# Minibinder mutants against a rhamnosyltransferase

The target is dTDP-Rha:alpha-D-GlcNAc-pyrophosphate polyprenol, alpha-3-L-rhamnosyltransferase.

Target sequence: MQVGLSVVLYNTKEEEIKLLLDSISLSSIKYLLIIVDNSPVSDRKVLFDGNENYYYIHNPSNPGFGASHNIAIKESISRNYEYHFVINPDVFFKVDVITPMIAFIKSDAKIGMVMPQILNLDGSIQNLPKLLPSPISLLLRKLKWPNFLYEKFINKYELRFVPNNKIYNAPILSGCFTLFRIEALEKVGLYDDSFFMYFEDWDLSRRVHKIYKTVYYPNVSIYHGYESGANKSRKLFNIFIKSAQTYFNKWGWIRDKERKNINRITLKQFYNEI

Starting binder: DDDIEEEFFLYAMNNYSPEEILEAIKSGDNSSFVSEFKEAKSKGEDVSDGKEELGKKYFIFLFFNVN

Modelled complex:
Amino acid sequence: MQVGLSVVLYNTKEEEIKLLLDSISLSSIKYLLIIVDNSPVSDRKVLFDGNENYYYIHNPSNPGFGASHNIAIKESISRNYEYHFVINPDVFFKVDVITPMIAFIKSDAKIGMVMPQILNLDGSIQNLPKLLPSPISLLLRKLKWPNFLYEKFINKYELRFVPNNKIYNAPILSGCFTLFRIEALEKVGLYDDSFFMYFEDWDLSRRVHKIYKTVYYPNVSIYHGYESGANKSRKLFNIFIKSAQTYFNKWGWIRDKERKNINRITLKQFYNEI
Amino acid sequence: DDDIEEEFFLYAMNNYSPEEILEAIKSGDNSSFVSEFKEAKSKGEDVSDGKEELGKKYFIFLFFNVN
Repeated sequence: MQVGLSVVLYNTKEEEIKLLLDSISLSSIKYLLIIVDNSPVSDRKVLFDGNENYYYIHNPSNPGFGASHNIAIKESISRNYEYHFVINPDVFFKVDVITPMIAFIKSDAKIGMVMPQILNLDGSIQNLPKLLPSPISLLLRKLKWPNFLYEKFINKYELRFVPNNKIYNAPILSGCFTLFRIEALEKVGLYDDSFFMYFEDWDLSRRVHKIYKTVYYPNVSIYHGYESGANKSRKLFNIFIKSAQTYFNKWGWIRDKERKNINRITLKQFYNEI
Repeated sequence: DDDIEEEFFLYAMNNYSPEEILEAIKSGDNSSFVSEFKEAKSKGEDVSDGKEELGKKYFIFLFFNVN
């Protein structure tokens, strides 16, 4: 069995790429890493030459992260692969994470999407699984206002109250390292390429979640150095806002009964654990 | 069951301008918002009635102006 992996590069530091490649090489399962390099110049290509496990595509049109991963997912489909990992270039791991995640998704045909535990560089856990967002949840998370609501809200929204070792179904499995069942993607569609950057992953996670389980699998962990580009530049912030508008125009700004129902069902998983 | 944070923000959007909400955020003084919301909720008033266009307007304004 062979698995597809994709990474999208844009002027990405060589040391990040090398660390990712070292991590992936730990896999006991055969893989094809499909690199979609959106940089204007293909000066990273040499890192991938001469290795049958790599398939490099220079894509200087830079159509966005979702559109670029779609190129790679379509390649995996054409090769009749059953599973595909979507990977950010700034992650690494020190043990084989790929094999146990594949074993896990294979254990239940109803699982369409899996995310591992994501660690900061200091080993603390990033709280990336989430309930479905609303404009209000994004505002409250950004503003941390009013204070009397924020603590309860964020514990619920980011599922922080759930024990760190629990496997569970969550509608948003955003992040830097995500395993998909290709059959699920064929049924719900690939990334929506109207998103240039940001929200494409939340949109896809939501669509998969409606038909398949989208499971947080903390039995394995990867490292991700978190840097929020949207907070660092006006240009990235504007892209974030445009993508948020695209998402809420698609799903609803205030009236999103599906969101309320999915979030209620997600929280009910934990009702009987007390 | 509606989320309390959603009810609070919908109440604020229905009763205050985006500028008034921004001022409360910047000053850190939301005491009148909180007391009025709790009073409305205790009287059984519909604090959660919201409109799509209002939510979009407030989201865009607040997100751009708090940073």

Every structure and outcome here reflects a computational prediction of the interface, not a laboratory measurement.

## Around the target's W145 loop

The mutant carrying F9Y and F64K is predicted to bind more strongly than the starting design and becomes the incumbent. In binder helix 1, Y9 keeps the phenylalanine's contacts with target I136, L140 and W145, trades P146 for L139, and adds a hydrogen bond to the W145 backbone. In helix 4, K64 largely gives up the contacts F64 made with target F237 and I241. Tyrosine offers both a ring and a polar tip, a plausible source of the gain, although neither mutation is tested alone.

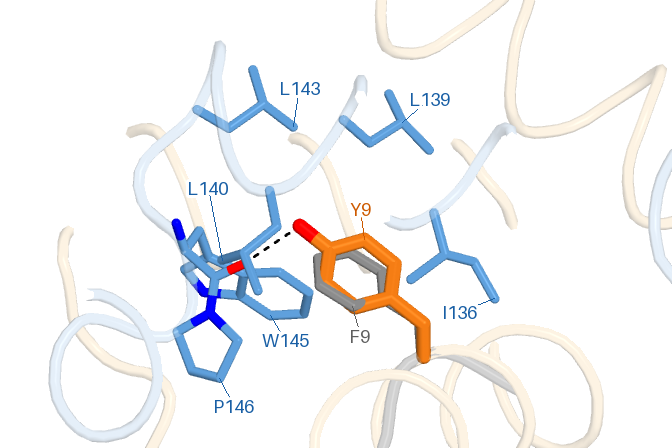
F9Y near target I136, L139, L140 and W145, with the old side chain in gray, the new one in orange and target residues in blue. Only one of the repeated predictions is pictured each time, with dashes for its possible hydrogen bonds; the discussion ignores those that don't recur across predictions.

For P18M with I25A, predicted affinity is essentially unaltered, and the incumbent stays. Both positions lie in binder helix 2, where neither proline nor methionine at 18 reaches the target consistently. A25 still meets target W145 and also touches L143, while binder A24 joins in against W145. This surface appears to tolerate a smaller side chain.

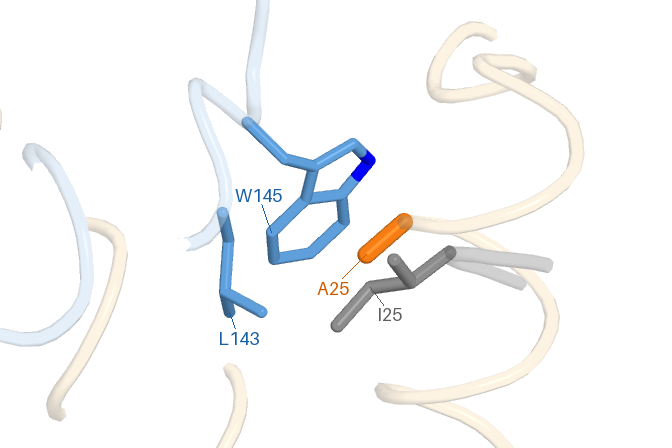
I25A beside target L143 and W145.

## Binder helix 4 and the target's W253 loop

The mutant with E52H, L62V and V66K is classified as affinity-reducing in the prediction and is set aside. Binder E52 lies against target W253, I254 and R255 and hydrogen-bonds to their backbone, whereas H52 engages only R255. V62 and K66 preserve the contacts with target L139 and L143, respectively. A carboxylate suits backbone NH groups, so the reduced hold on this loop may contribute.

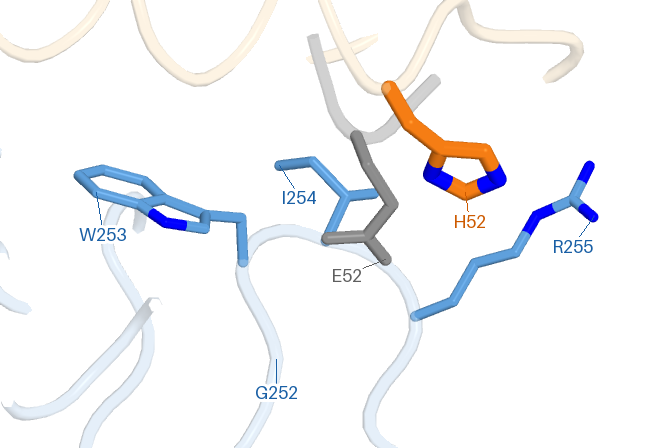
E52H at the target loop spanning G252 to R255.

Evaluated together, E6Q and F59Y give a binder predicted to bind far more weakly than the incumbent. In binder helix 1, Q6 replaces salt bridges to target R259 and K260 with a hydrogen bond to R259. Y59 stays against target P135, L139 and W253 and reaches I136, but loses L138 and A244. The lost charge and the shifted ring are both possible causes.

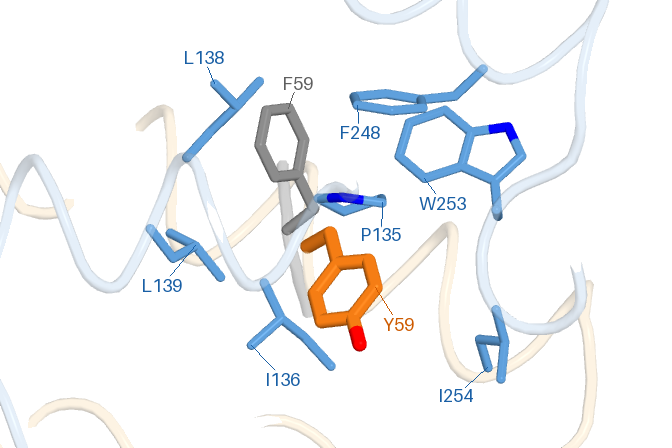
F59Y among target P135, I136, L138, L139 and W253.

Predicted affinity is compromised for D49G with K56S and F59W. G49 loses a marginal contact between a binder loop and target R255, and S56 still meets W253. W59 retains the phenylalanine's partners, adds target I241 and hydrogen-bonds to the P135 backbone, but binder E52 lets go of W253. The larger ring may disturb its neighbours, though its effect cannot be separated from the other mutations.

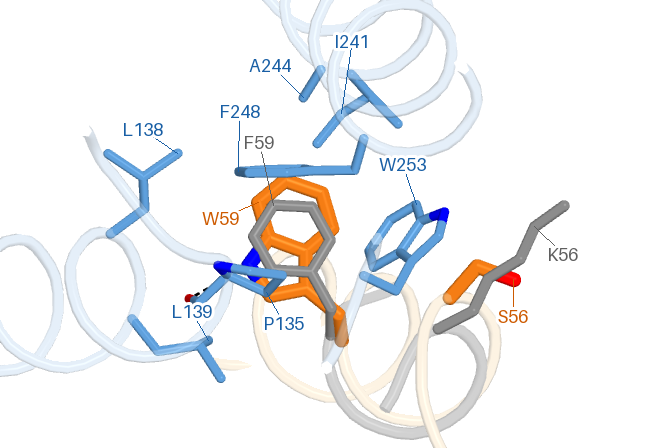
F59W and K56S near target P135, L138, L139, I241 and W253.

The E6Q and E52W mutant falls in the predicted affinity-reducing class. Q6 touches target I136 but makes neither salt bridge. W52 rests against target W253 and I254 without the glutamate's backbone hydrogen bonds, and binder D3 loses its salt bridge to target K156. Aromatic bulk apparently does not repay these polar losses.

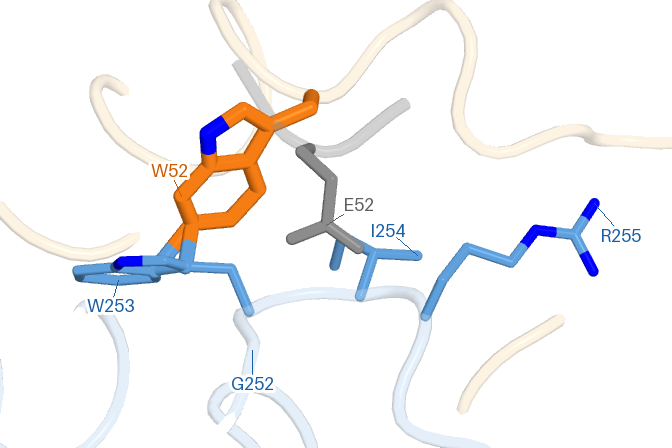
E52W beside target W253, I254 and R255.

With A12I and E52F, the binder is predicted to bind more weakly than the incumbent. In helix 1, I12 turns a glancing contact with target W145 into a firmer one. F52 touches target I254 and R255 but loses W253 and the backbone hydrogen bonds. The result is consistent with a preference for glutamate at 52.

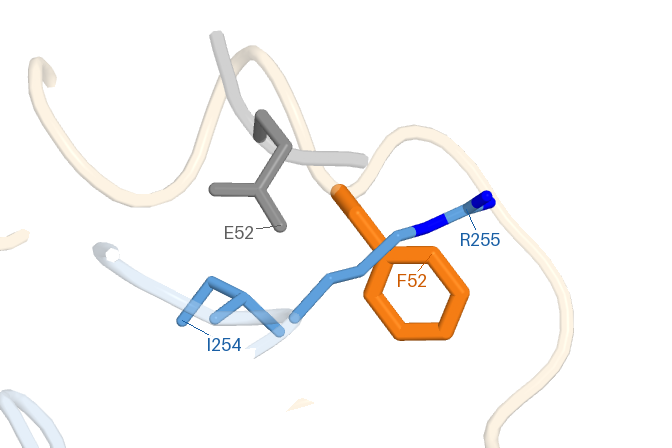
E52F near target I254 and R255, with the old binder overlaid on the new pose.

For F59Y with F63M, predicted affinity is about unaltered, and neither mutation is adopted. Here Y59 keeps all the phenylalanine's partners. M63 retains target L139, K142, F237 and I241 while releasing L138 and F240. Tyrosine can evidently fit at 59, which suggests that the large loss with E6Q and F59Y owes more to E6Q or to that pairing.

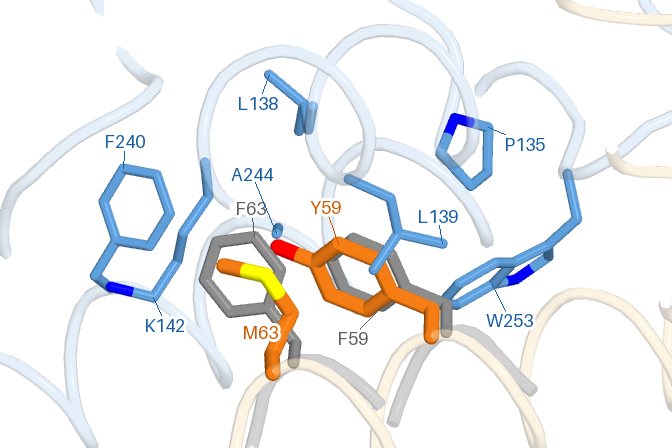
F59Y and F63M against target P135, L138, L139, K142, F240 and W253.

## Binder helix 1 and its neighbours

The mutant combining Y9F and G55Q is classified as affinity-reducing by prediction. F9 remains against target I136, L140 and W145 and gains L143, but loses L139 and the hydrogen bond to the W145 backbone. In helix 4, Q55 reaches target I254, which glycine only brushed, while binder E52 loses its backbone hydrogen bonds to W253 and I254. The result supports a role for the tyrosine hydroxyl without isolating it.

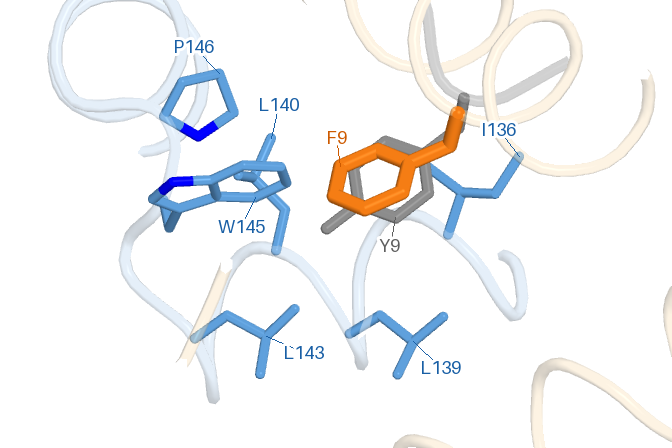
Y9F among target I136, L139, L140, L143 and W145.

Evaluated as a pair, F8M and M13F are predicted to bind about as strongly as the incumbent, which is retained. M8 keeps target P146 and L149 and exchanges W145 for F148. F13 settles against target I136, which methionine only grazed. One hydrophobic arrangement seems to substitute for another.

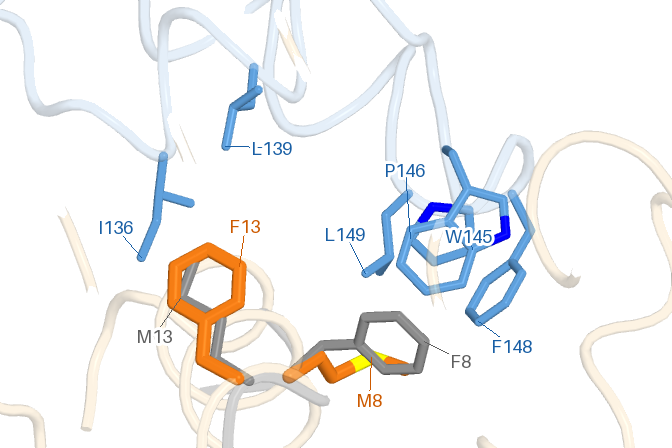
F8M and M13F near target I136, W145, P146, F148 and L149.

Predicted affinity is severely compromised for E5N with F33Q and K51M. The shorter, neutral N5 keeps target L140 but loses F153 and the salt bridge to K156, and binder D3 also loses its bridge to that lysine. In helix 3, Q33 retains little of the phenylalanine's contact with target W145. Loop position 51 remains marginal to target I254. Losing both charge pairing and aromatic cover probably explains the drop.

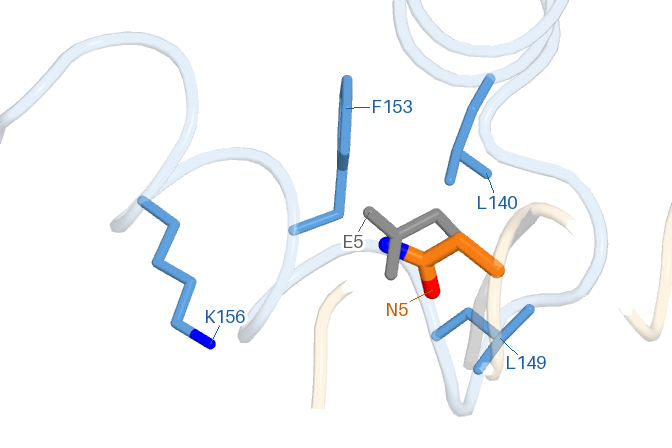
E5N beside target L140, L149, F153 and K156.

The mutant with E5L, E6L and I25L is classified as strongly affinity-reducing in the prediction. No reliable bound arrangement emerges, so its contacts cannot be described. In the incumbent, E5 and E6 pair with target K156, R259 and K260, and I25 touches W145. Leucine cannot form salt bridges, making removal of the glutamates the likelier cause.

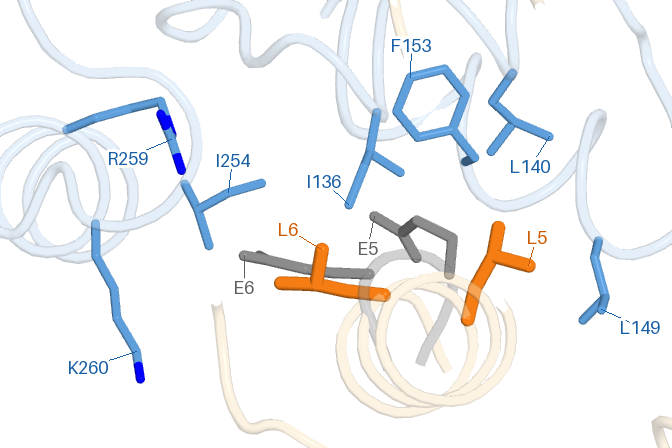
E5L and E6L with target I136, L140, F153, R259 and K260.

## The helices flanking target I136, L139 and I254

The binder carrying E52V and L62M is predicted to bind far more weakly than the incumbent. V52 touches target I254 and R255 but loses W253 and the backbone hydrogen bonds. M62 only skims target L139 and L143, where leucine sat firmly against L139. Helix 4 thus loosens at both ends, which may account for the size of the loss.

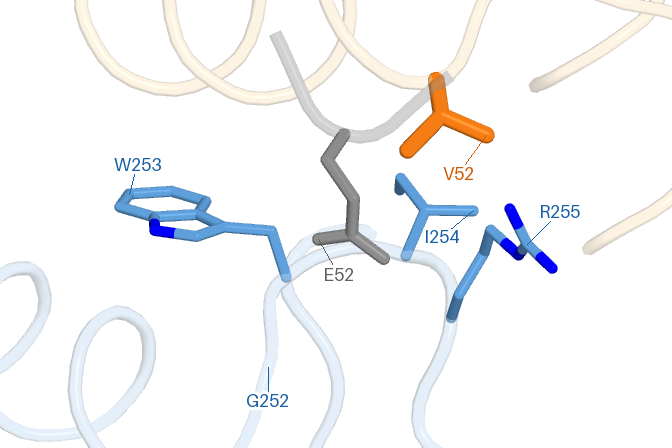
E52V beside target W253, I254 and R255.

For E6M with I25L, predicted affinity is compromised. M6 preserves contact with target I136 but cannot pair with R259 or K260, and binder L10 slips off I136. L25 meets target W145 as isoleucine does. With little change at 25, the missing charge at 6 is the more likely explanation.

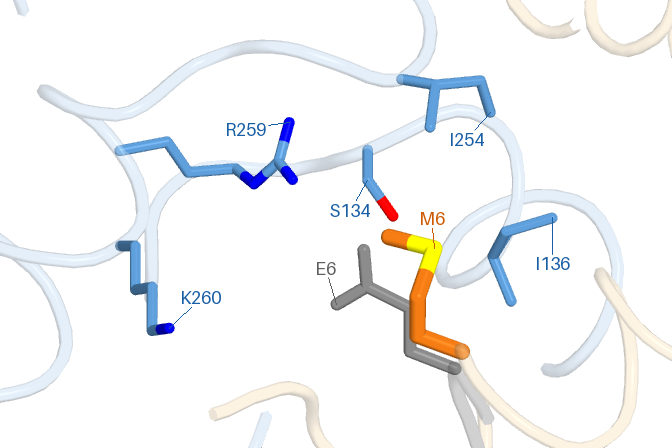
E6M near target I136, R259 and K260.

The F8T and L10D mutant belongs to the strongly affinity-reducing class in the prediction. T8 keeps target P146 and L149 but loses W145. D10 scarcely reaches target I136 and loses I254, both partners of the leucine, and the salt bridge from binder D3 to target K156 disappears. Small polar groups probably cover this nonpolar surface poorly, and a carboxylate is costly to shield from water.

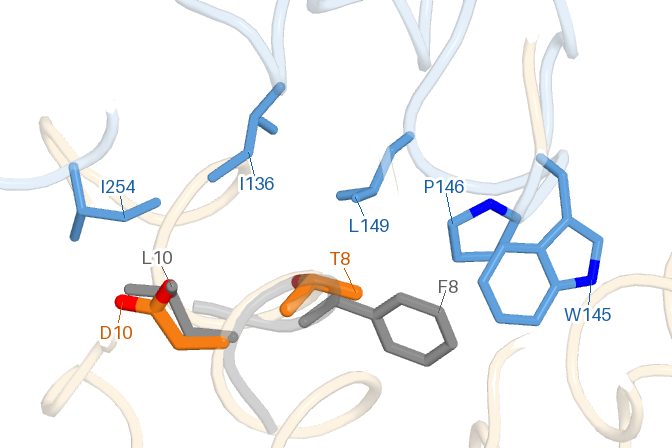
F8T and L10D beside target I136, W145, P146, L149 and I254.

Evaluated together, Y9V and V66M are predicted to bind more weakly than the incumbent. V9 keeps target I136 and L140 but loses L139 and W145, including the backbone hydrogen bond. Binder E6 also loses its salt bridge to target K260. M66, in the binder's terminal loop, meets target L143 as before, so the smaller side chain at 9 is the likelier cause.

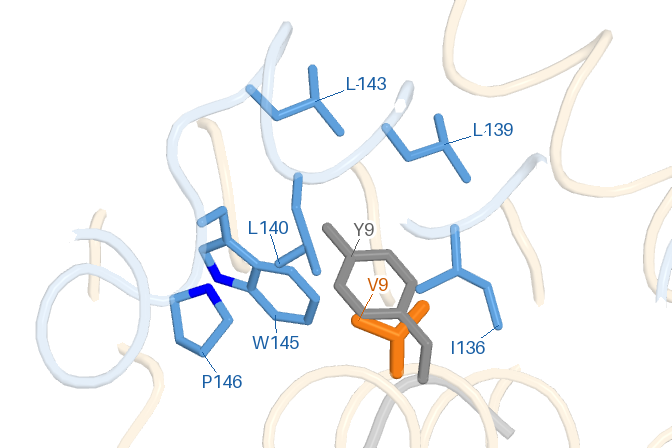
Y9V among target I136, L139, L140 and W145.

Predicted affinity is improved for N30S with G55L and F63M, and this mutant becomes the incumbent. In helix 3, S30 keeps target W145 and adds P146. L55 lies against target P135, W253 and I254, where glycine offered almost nothing, and M63 again releases L138 and F240. Binder E52 loses its backbone hydrogen bonds to W253 and I254, so these are not indispensable. Leucine filling a nonpolar gap is a plausible source of the gain, but no mutant isolates it.

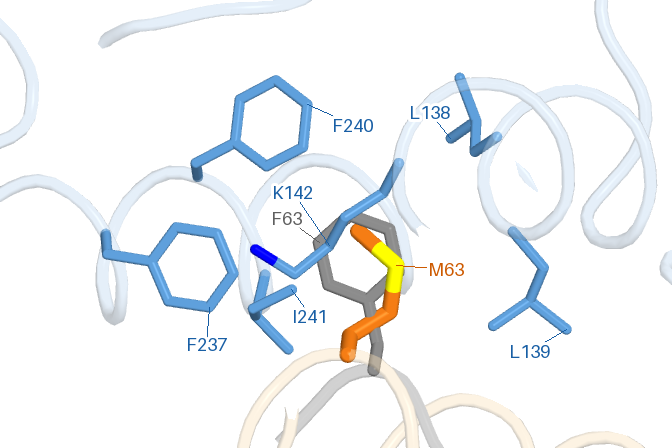
F63M beside target L138, L139, K142, F237, F240 and I241.

## The interface as a whole

The best design carries F9Y, N30S, G55L, F63M and F64K. It is predicted to bind far more strongly than the starting design, with a confidently modelled interface.

Final binder: DDDIEEEFYLYAMNNYSPEEILEAIKSGDSSSFVSEFKEAKSKGEDVSDGKEELLKKYFIFLMKNVN

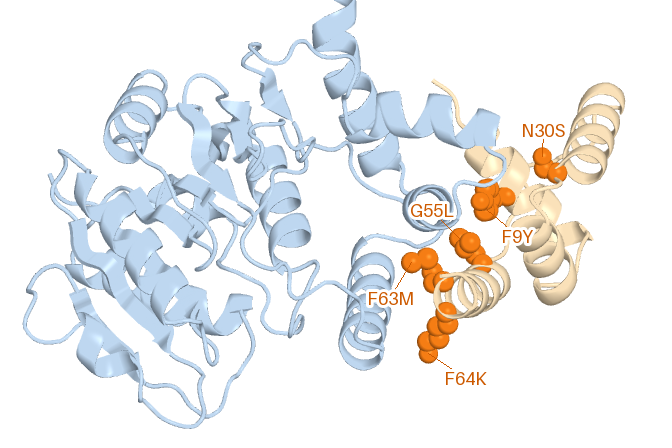
The final complex, with the target in pale blue, the binder in pale orange and side chains that differ from the start as orange spheres.

The predictions favor a hydrophobic centre bordered by acidic residues, although every preference is inferred from combined mutations. In binder helix 1, they favor glutamates at 5 and 6 facing target K156, R259 and K260, sizeable nonpolar residues at 8 and 10, and tyrosine at 9, which both covers I136, L139 and L140 and bonds to the W145 backbone. Binder I21, I25, S30 and F33 surround target W145, with some latitude at 25.

In helix 4, they favor glutamate at 52, leucine at 55 against target P135, W253 and I254, phenylalanine or possibly tyrosine at 59, leucine at 62, and methionine or phenylalanine at 63. Position 64 need not be aromatic. The changes to avoid, by these predictions, are neutralizing binder positions 5 or 6, replacing E52, shrinking Y9, and placing small polar or charged side chains at 8 and 10.